The starting design was an 80-residue helical minibinder, modelled against a bacterial polymerase nucleotidyl transferase domain-containing protein. Each effect reported here rests on a prediction of the interface, so structures and outcomes alike were computed rather than measured.

Target: MSGADLHARITARREAIAAICRARHVRRLDLFGSLVRGEAHSGSDVDLLVDFEPLPPGAYSDAYFGLREDLEHLLGAPVDLVVERAIRNPFFRQAIEGQREALYAA

Starting design: QESKSEKRRRLKELLKKIIKKLLEELRERVGKGKISERTYSSVIEVAEEEFEMPSEDESEEFVEELANRLKKRIKRFLKR

The binder's second helix lay across the target's Tyr60, Tyr64 and Phe65 and a strand running from Asp80 to Val83, where the binder's Ser42 hydrogen-bonded to the Val83 backbone. The third helix rested Phe77 on the target's Phe65 and Arg68, and its arginines paired with the target's Asp62 and Glu69. Each candidate was built on the working design, the best so far.

## Candidate 1: position 42

Threonine in place of the binder's Ser42 seemed to hurt predicted binding. The serine, in the second helix, had nestled against the target's Tyr64, Val82 and Val83. Threonine keeps the hydroxyl but adds a methyl group, perhaps too much for that space, and the binder no longer had a reliable placement.

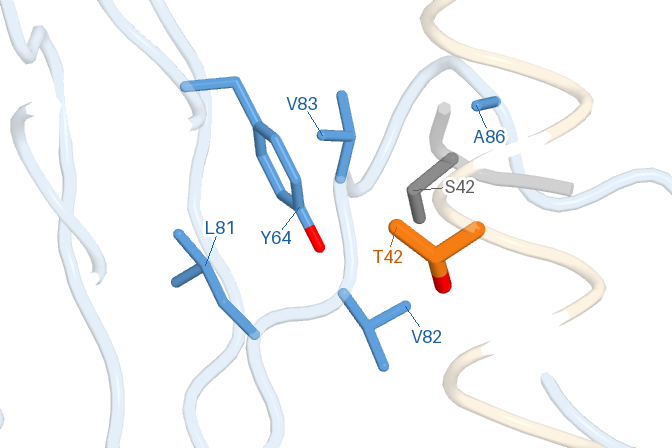
Threonine in place of Ser42 near the target's Tyr64, Val82 and Val83, with the old side chain gray, the new one orange and target residues blue. Throughout, dashed lines are the polar contacts of just the one model drawn; the description keeps to bonds found in a majority of the models.

## Candidate 2: positions 38 and 41

Putting proline in place of the binder's Arg38 and glutamate in place of Ser41 was expected to tighten binding. Near the start of the second helix, proline kept arginine's contacts with the target's Val82 and Phe92, a hydrophobic patch that plausibly suited its ring. Serine had only grazed the target's Ala86, whereas glutamate reached Arg88 and hydrogen-bonded to its backbone. Both replacements entered the working design.

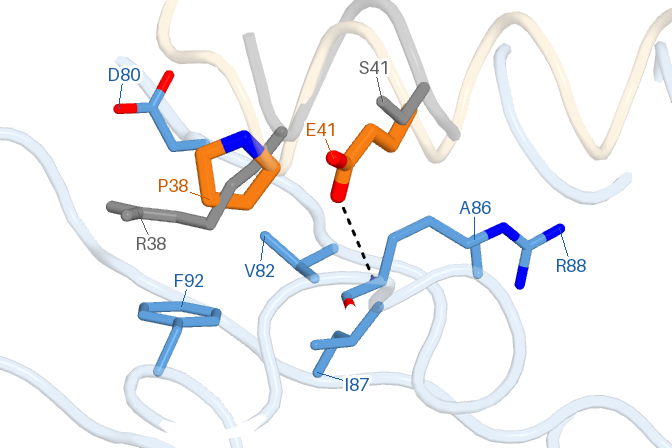
Proline at 38 and glutamate at 41, with the target's Val82, Ala86, Arg88 and Phe92.

## Candidate 3: positions 41, 50, 62 and 70

Glutamine in place of both Glu41 and Phe62, methionine in place of Glu50 and histidine in place of Leu70 together hurt the binder's predicted affinity. Gln41 kept the hold on the target's Arg88, and His70 gained a hydrogen bond to its Ser61. But Met50, in the loop after the second helix, lost glutamate's bond to the target's Tyr60 backbone, and the binder's Val43 left the target's Phe65. No single replacement could be blamed.

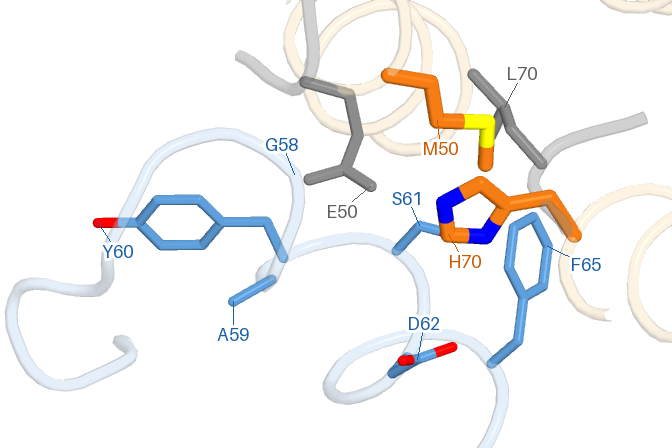
Methionine at 50 and histidine at 70, with the target's Gly58, Tyr60, Ser61 and Phe65.

## Candidate 4: positions 42 and 43

Once the binder had glutamate in place of Ser42 and proline in place of Val43, the modelled interaction weakened sharply. No dependable binding arrangement emerged. Glutamate may have forced a charge into the serine's snug site, while a mid-helix proline could have distorted the stretch where valine touched the target's Tyr64 and Phe65.

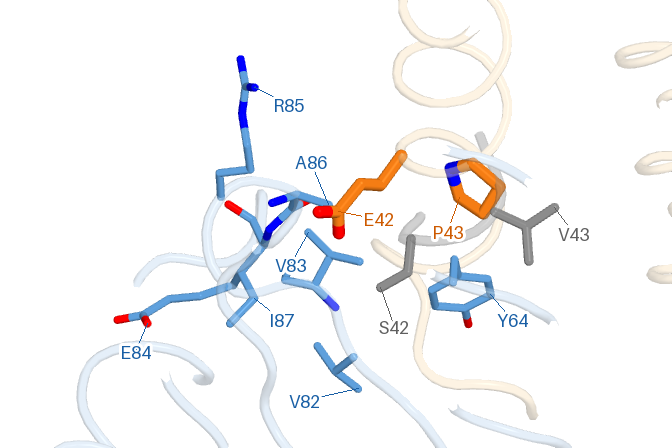
Glutamate at 42 and proline at 43, laid onto the earlier design's pose near the target's Tyr64 and Val83.

## Candidate 5: positions 43 and 49

Phenylalanine in place of the binder's Val43 and leucine in place of Glu49 seemed to do little to predicted binding. The larger ring still met the target's Tyr64 and Phe65. Leucine stayed on the target's Tyr60 and traded a salt bridge with Arg85 for simple packing, while the binder's Phe77 lost touch with the target's Phe65. Neither replacement was kept.

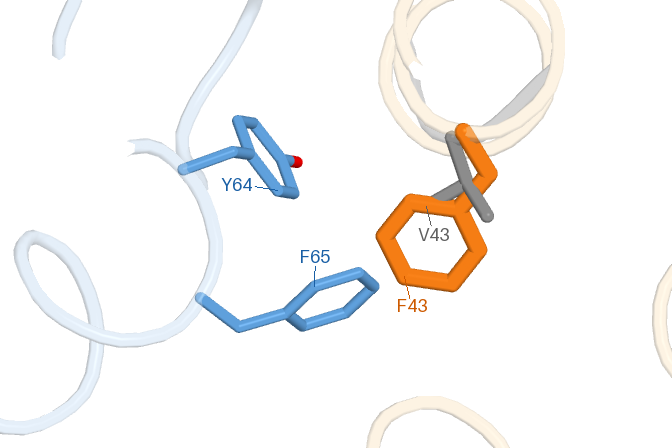
Phenylalanine in place of Val43, beside the target's Tyr64 and Phe65.

## Candidate 6: positions 42, 43, 46 and 69

Giving the binder alanine in place of Ser42, leucine in place of Val43, isoleucine in place of Val46 and histidine in place of Arg69 was expected to make binding much weaker. Its position became uncertain. Alanine lacks serine's hydrogen-bonding hydroxyl, and histidine is a poor substitute in a salt bridge to the target's Asp62, but bulkier side chains against the target's Tyr64 may also have contributed.

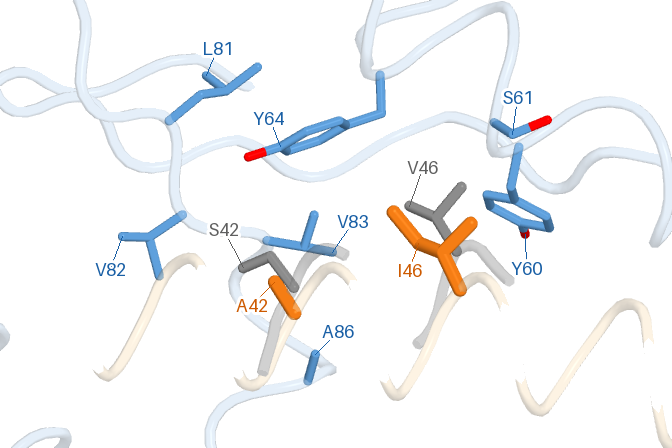
Isoleucine at 46 and alanine at 42, with the target's Tyr60, Tyr64 and Val83.

## Candidate 7: positions 46 and 74

Glutamate in place of the binder's Val46, with methionine in place of Ile74, badly hurt predicted binding. The model offered no convincing complex. Valine had sat against the target's Tyr60, Ser61 and Tyr64, where a charge would probably be costly to bury. That made it the likelier cause, since Ile74 had only brushed the target's Phe65.

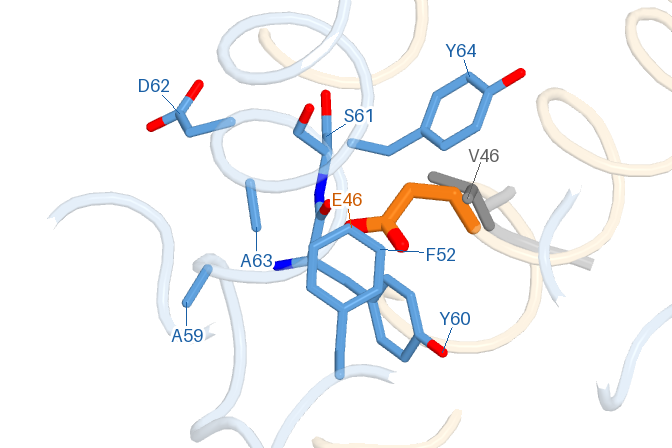
Glutamate in place of Val46, laid onto the earlier design's pose near the target's Tyr60, Ser61 and Tyr64.

## Candidate 8: positions 42 and 76

With asparagine in place of the binder's Ser42 and leucine in place of Arg76, the computed interaction fell away steeply. Again the binder found no clear seat. Asparagine is polar but may have been too large beside the target's Val83, and leucine could not continue the third helix's salt bridge to the target's Glu69.

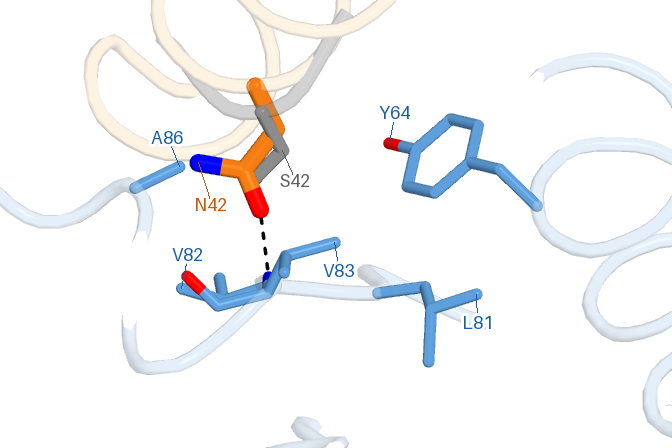
Asparagine in place of Ser42, near the target's Tyr64, Val82 and Val83.

## Candidate 9: positions 49 and 58

Asparagine in place of the binder's Glu49 and leucine in place of Glu58 seemed to help predicted binding. Asparagine stayed against the target's Tyr60 but gave up the salt bridge to Arg85, and the neighbouring binder residue Glu50 gained a hydrogen bond to the target's Ala59 backbone. Position 58, in a loop, made no lasting contact either way, so the contacts explained the gain only in part. Both replacements were carried forward.

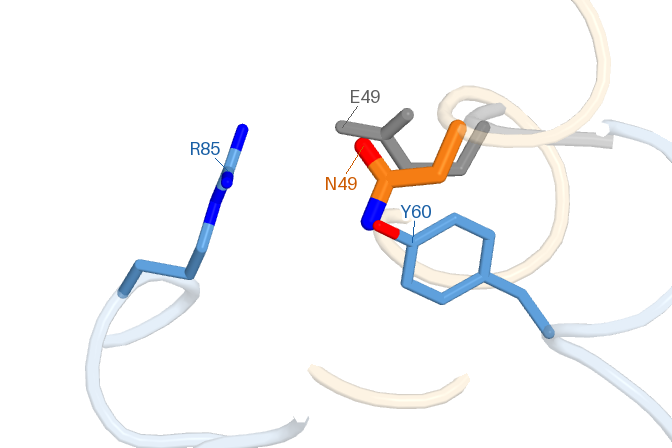
Asparagine in place of Glu49, with the target's Tyr60 and Arg85.

## Candidate 10: positions 45 and 53

Adding aspartate to the binder in place of both Glu45 and Met53 was expected to strengthen binding. The shorter acid at 45 lost its salt bridge to the target's Arg88, kept the one to Arg85 and gained a hydrogen bond to Tyr60, suggesting a closer fit. In the loop, Asp53 touched the target's Pro57 as methionine had. The pair joined the working design.

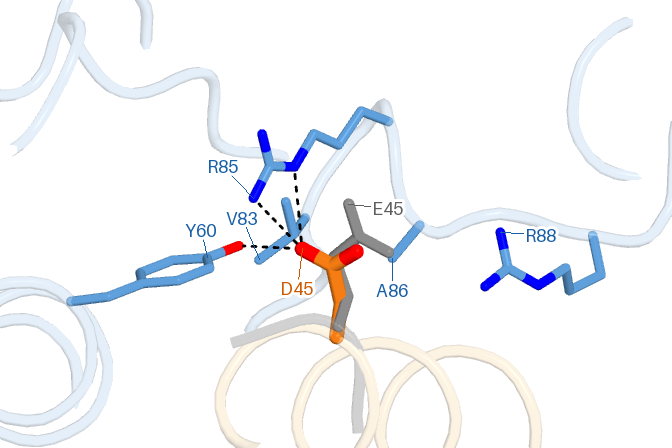
Aspartate in place of Glu45, with the target's Tyr60, Arg85, Ala86 and Arg88.

## Candidate 11: position 39

Leucine in place of the binder's Thr39 hurt predicted binding. Threonine had hydrogen-bonded to the target's Asp80, which leucine cannot do with its side chain, and only glancing contacts took over. One helical turn along, the binder's Val43 also came off the target's Tyr64 and Phe65, as though the extra bulk had nudged the helix.

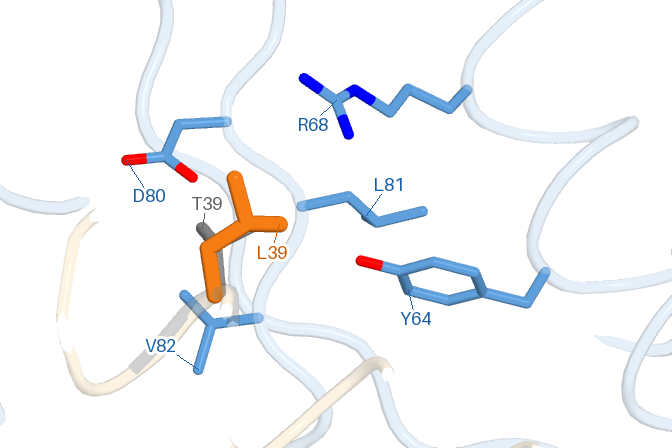
Leucine in place of Thr39, with the target's Tyr64, Arg68 and Asp80.

## Candidate 12: positions 9, 22, 50 and 54

Once the binder carried leucine in place of both Arg9 and Glu50, aspartate in place of Leu22 and glycine in place of Pro54, the modelled interaction strengthened. Of these, only position 50 touched the target. Leucine kept a backbone-to-backbone hydrogen bond with the target's Gly58 but lost the bonds to Tyr60 and Ser61, while the binder's Arg69 regained its salt bridge to the target's Asp62. The contacts gave no clear cause, and all four replacements were kept.

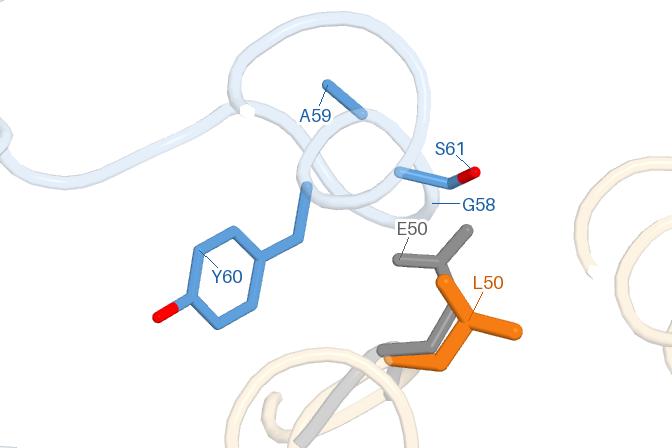
Leucine in place of Glu50, with the target's Gly58, Tyr60 and Ser61.

## Candidate 13: positions 42 and 49

Threonine in place of the binder's Ser42 and glutamate in place of Asn49 seemed to hurt predicted binding severely. This time threonine held the bond to the target's Val83 backbone, and glutamate restored the salt bridge to Arg85. Yet the binder's Val43 lost the target's Tyr64, and its Leu50 lost the bond to the target's Gly58. A slightly displaced helix may have cost more than the salt bridge returned.

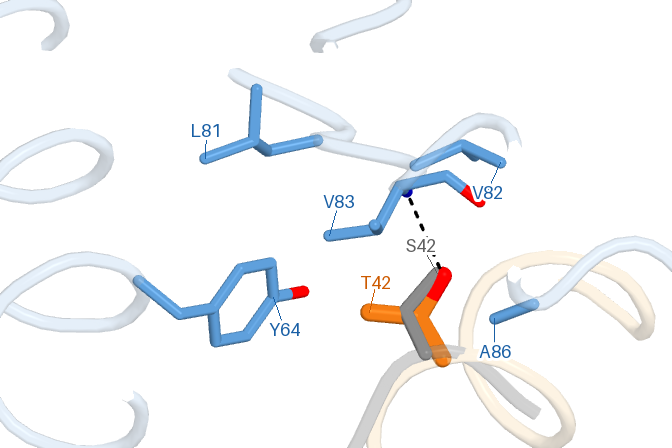
Threonine in place of Ser42, beside the target's Tyr64 and Val83.

## Candidate 14: positions 39, 44, 69 and 77

Putting lysine in place of the binder's Thr39, methionine in place of Ile44, asparagine in place of Arg69 and valine in place of Phe77 was expected to weaken binding greatly. No trustworthy placement remained. Ile44 had made no steady contact, but the others had held the target's Asp80, Asp62, Phe65 and Arg68, so both contacting helices may have lost grip at once.

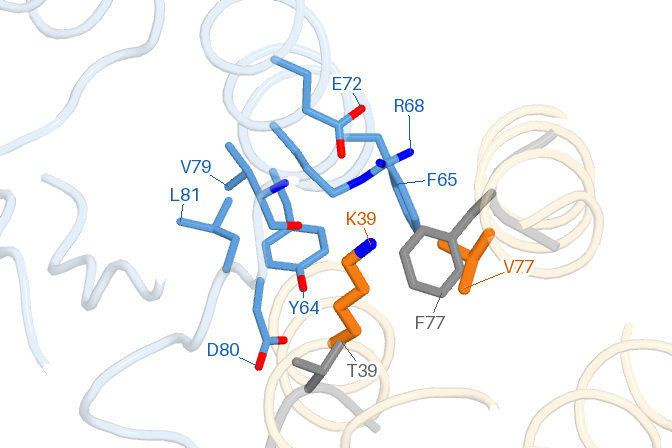
Lysine at 39 and valine at 77, laid onto the earlier design's pose near the target's Phe65, Arg68 and Asp80.

## Candidate 15: positions 38 and 70

Asparagine in place of the binder's Pro38, with tyrosine in place of Leu70, lowered predicted affinity. Both kept their target neighbours, Val82 and Phe92 for position 38 and Phe65 for position 70. A polar amide may have suited that hydrophobic patch less well, and the binder's Leu50 also lost its bond to the target's Gly58.

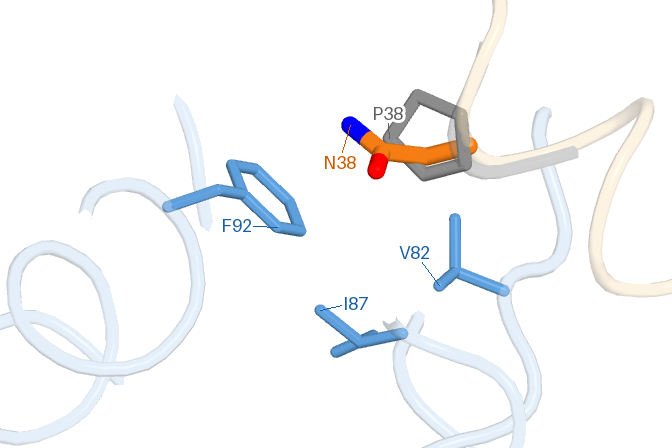
Asparagine in place of Pro38, with the target's Val82, Ile87 and Phe92.

## Candidate 16: position 6

With lysine in place of the binder's Glu6, the modelled interaction persisted essentially unaltered. This first-helix position did not engage the target with either charge, and the replacement was not kept.

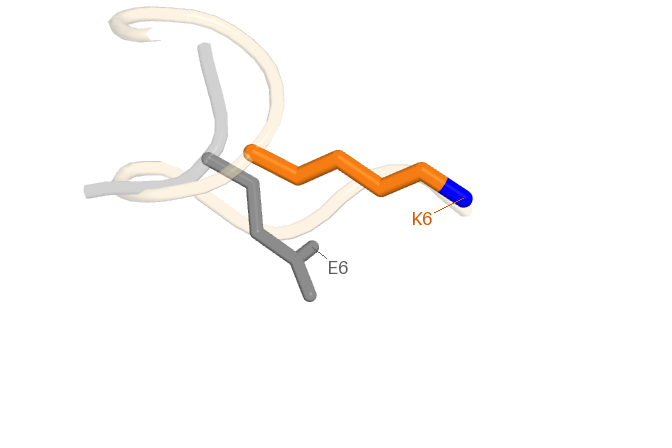
Lysine in place of Glu6, with no target residue close enough to draw.

## Candidate 17: positions 50 and 77

Lysine in place of the binder's Leu50 and glutamate in place of Phe77 seemed to hurt predicted binding. Lysine lost the backbone bond to the target's Gly58 and lay near Arg85, a like charge that probably repelled it. Glutamate formed a salt bridge with the target's Arg68 but gave up the aromatic packing on Phe65.

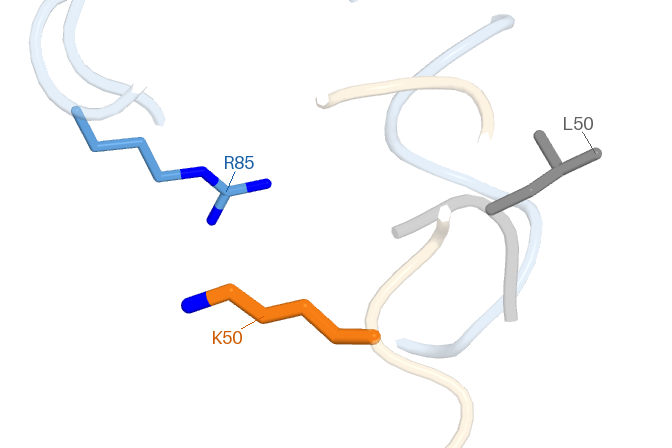
Lysine in place of Leu50 near the target's Arg85, with the old binder laid onto the new pose.

## Candidate 18: position 66

Adding isoleucine in place of the binder's Leu66 was expected to make binding tighter. Both side chains rested on the target's Gly58 from the third helix. With isoleucine, the binder's Leu50 also packed there, and its Phe51 and Phe62 met the target's Pro57. The different branching apparently let these hydrophobic neighbours close around the target's loop, and the replacement was kept.

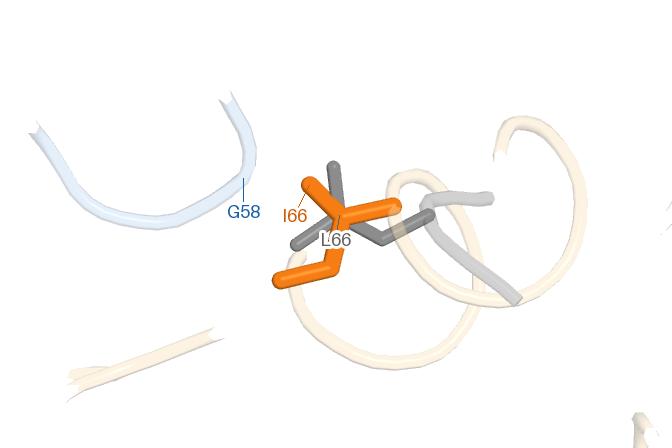
Isoleucine in place of Leu66, beside the target's Gly58.

## Candidate 19: positions 42 and 77

Isoleucine in place of the binder's Ser42 and methionine in place of Phe77 greatly hurt predicted binding. The model could not place the binder with confidence. Isoleucine brought bulk and no hydroxyl to the site by the target's Val83, while methionine removed the ring that had lain on the target's Phe65 and Arg68.

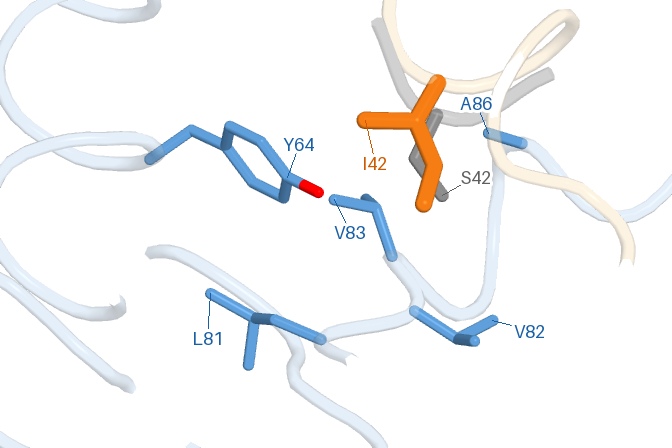
Isoleucine in place of Ser42, near the target's Tyr64, Val82 and Val83.

## What the predictions favored

The best design was candidate 18, which included the replacements from candidates 2, 9, 10 and 12. Its interface was confidently modelled, and its predicted binding was far better than the start's.

Final design: QESKSEKRLRLKELLKKIIKKDLEELRERVGKGKISEPTYESVIDVAENLFEDGSEDLSEEFVEEIANRLKKRIKRFLKR

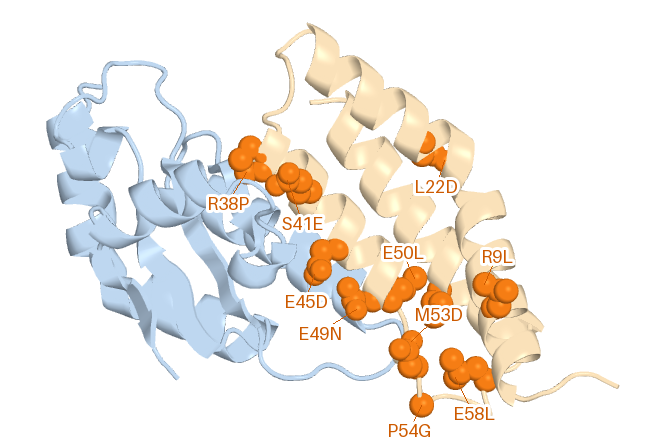
The final complex, with the target pale blue, the binder pale orange and side chains that differ from the start as orange spheres.

The predictions favored a second helix fitted closely to the target, with serine at binder position 42 bonding to the target's Val83 backbone. Every candidate that changed this serine fared worse, although only threonine was tested alone. Hydrophobic side chains at binder positions 43 and 46 covered the target's Tyr60, Tyr64 and Phe65, and threonine was preferred to leucine at 39. The binder's Pro38 met the target's Val82 and Phe92, its Glu41 held Arg88, and its Asp45 and Asn49 lay against Tyr60, with Asp45 also pairing with Arg85. Most of these choices were tested only in combination.

Elsewhere, the models favored hydrophobic packing around the target's Pro57 and Gly58, helped by isoleucine at binder position 66. The third helix kept an aromatic ring at 77 against the target's Phe65, and arginines at 69, 73 and 76 facing the target's Asp62 and Glu69. The predictions argued against extra bulk at binder position 42, proline at 43, a charge at 46 and a positive side chain near the target's Arg85, and against trading close packing for a new salt bridge.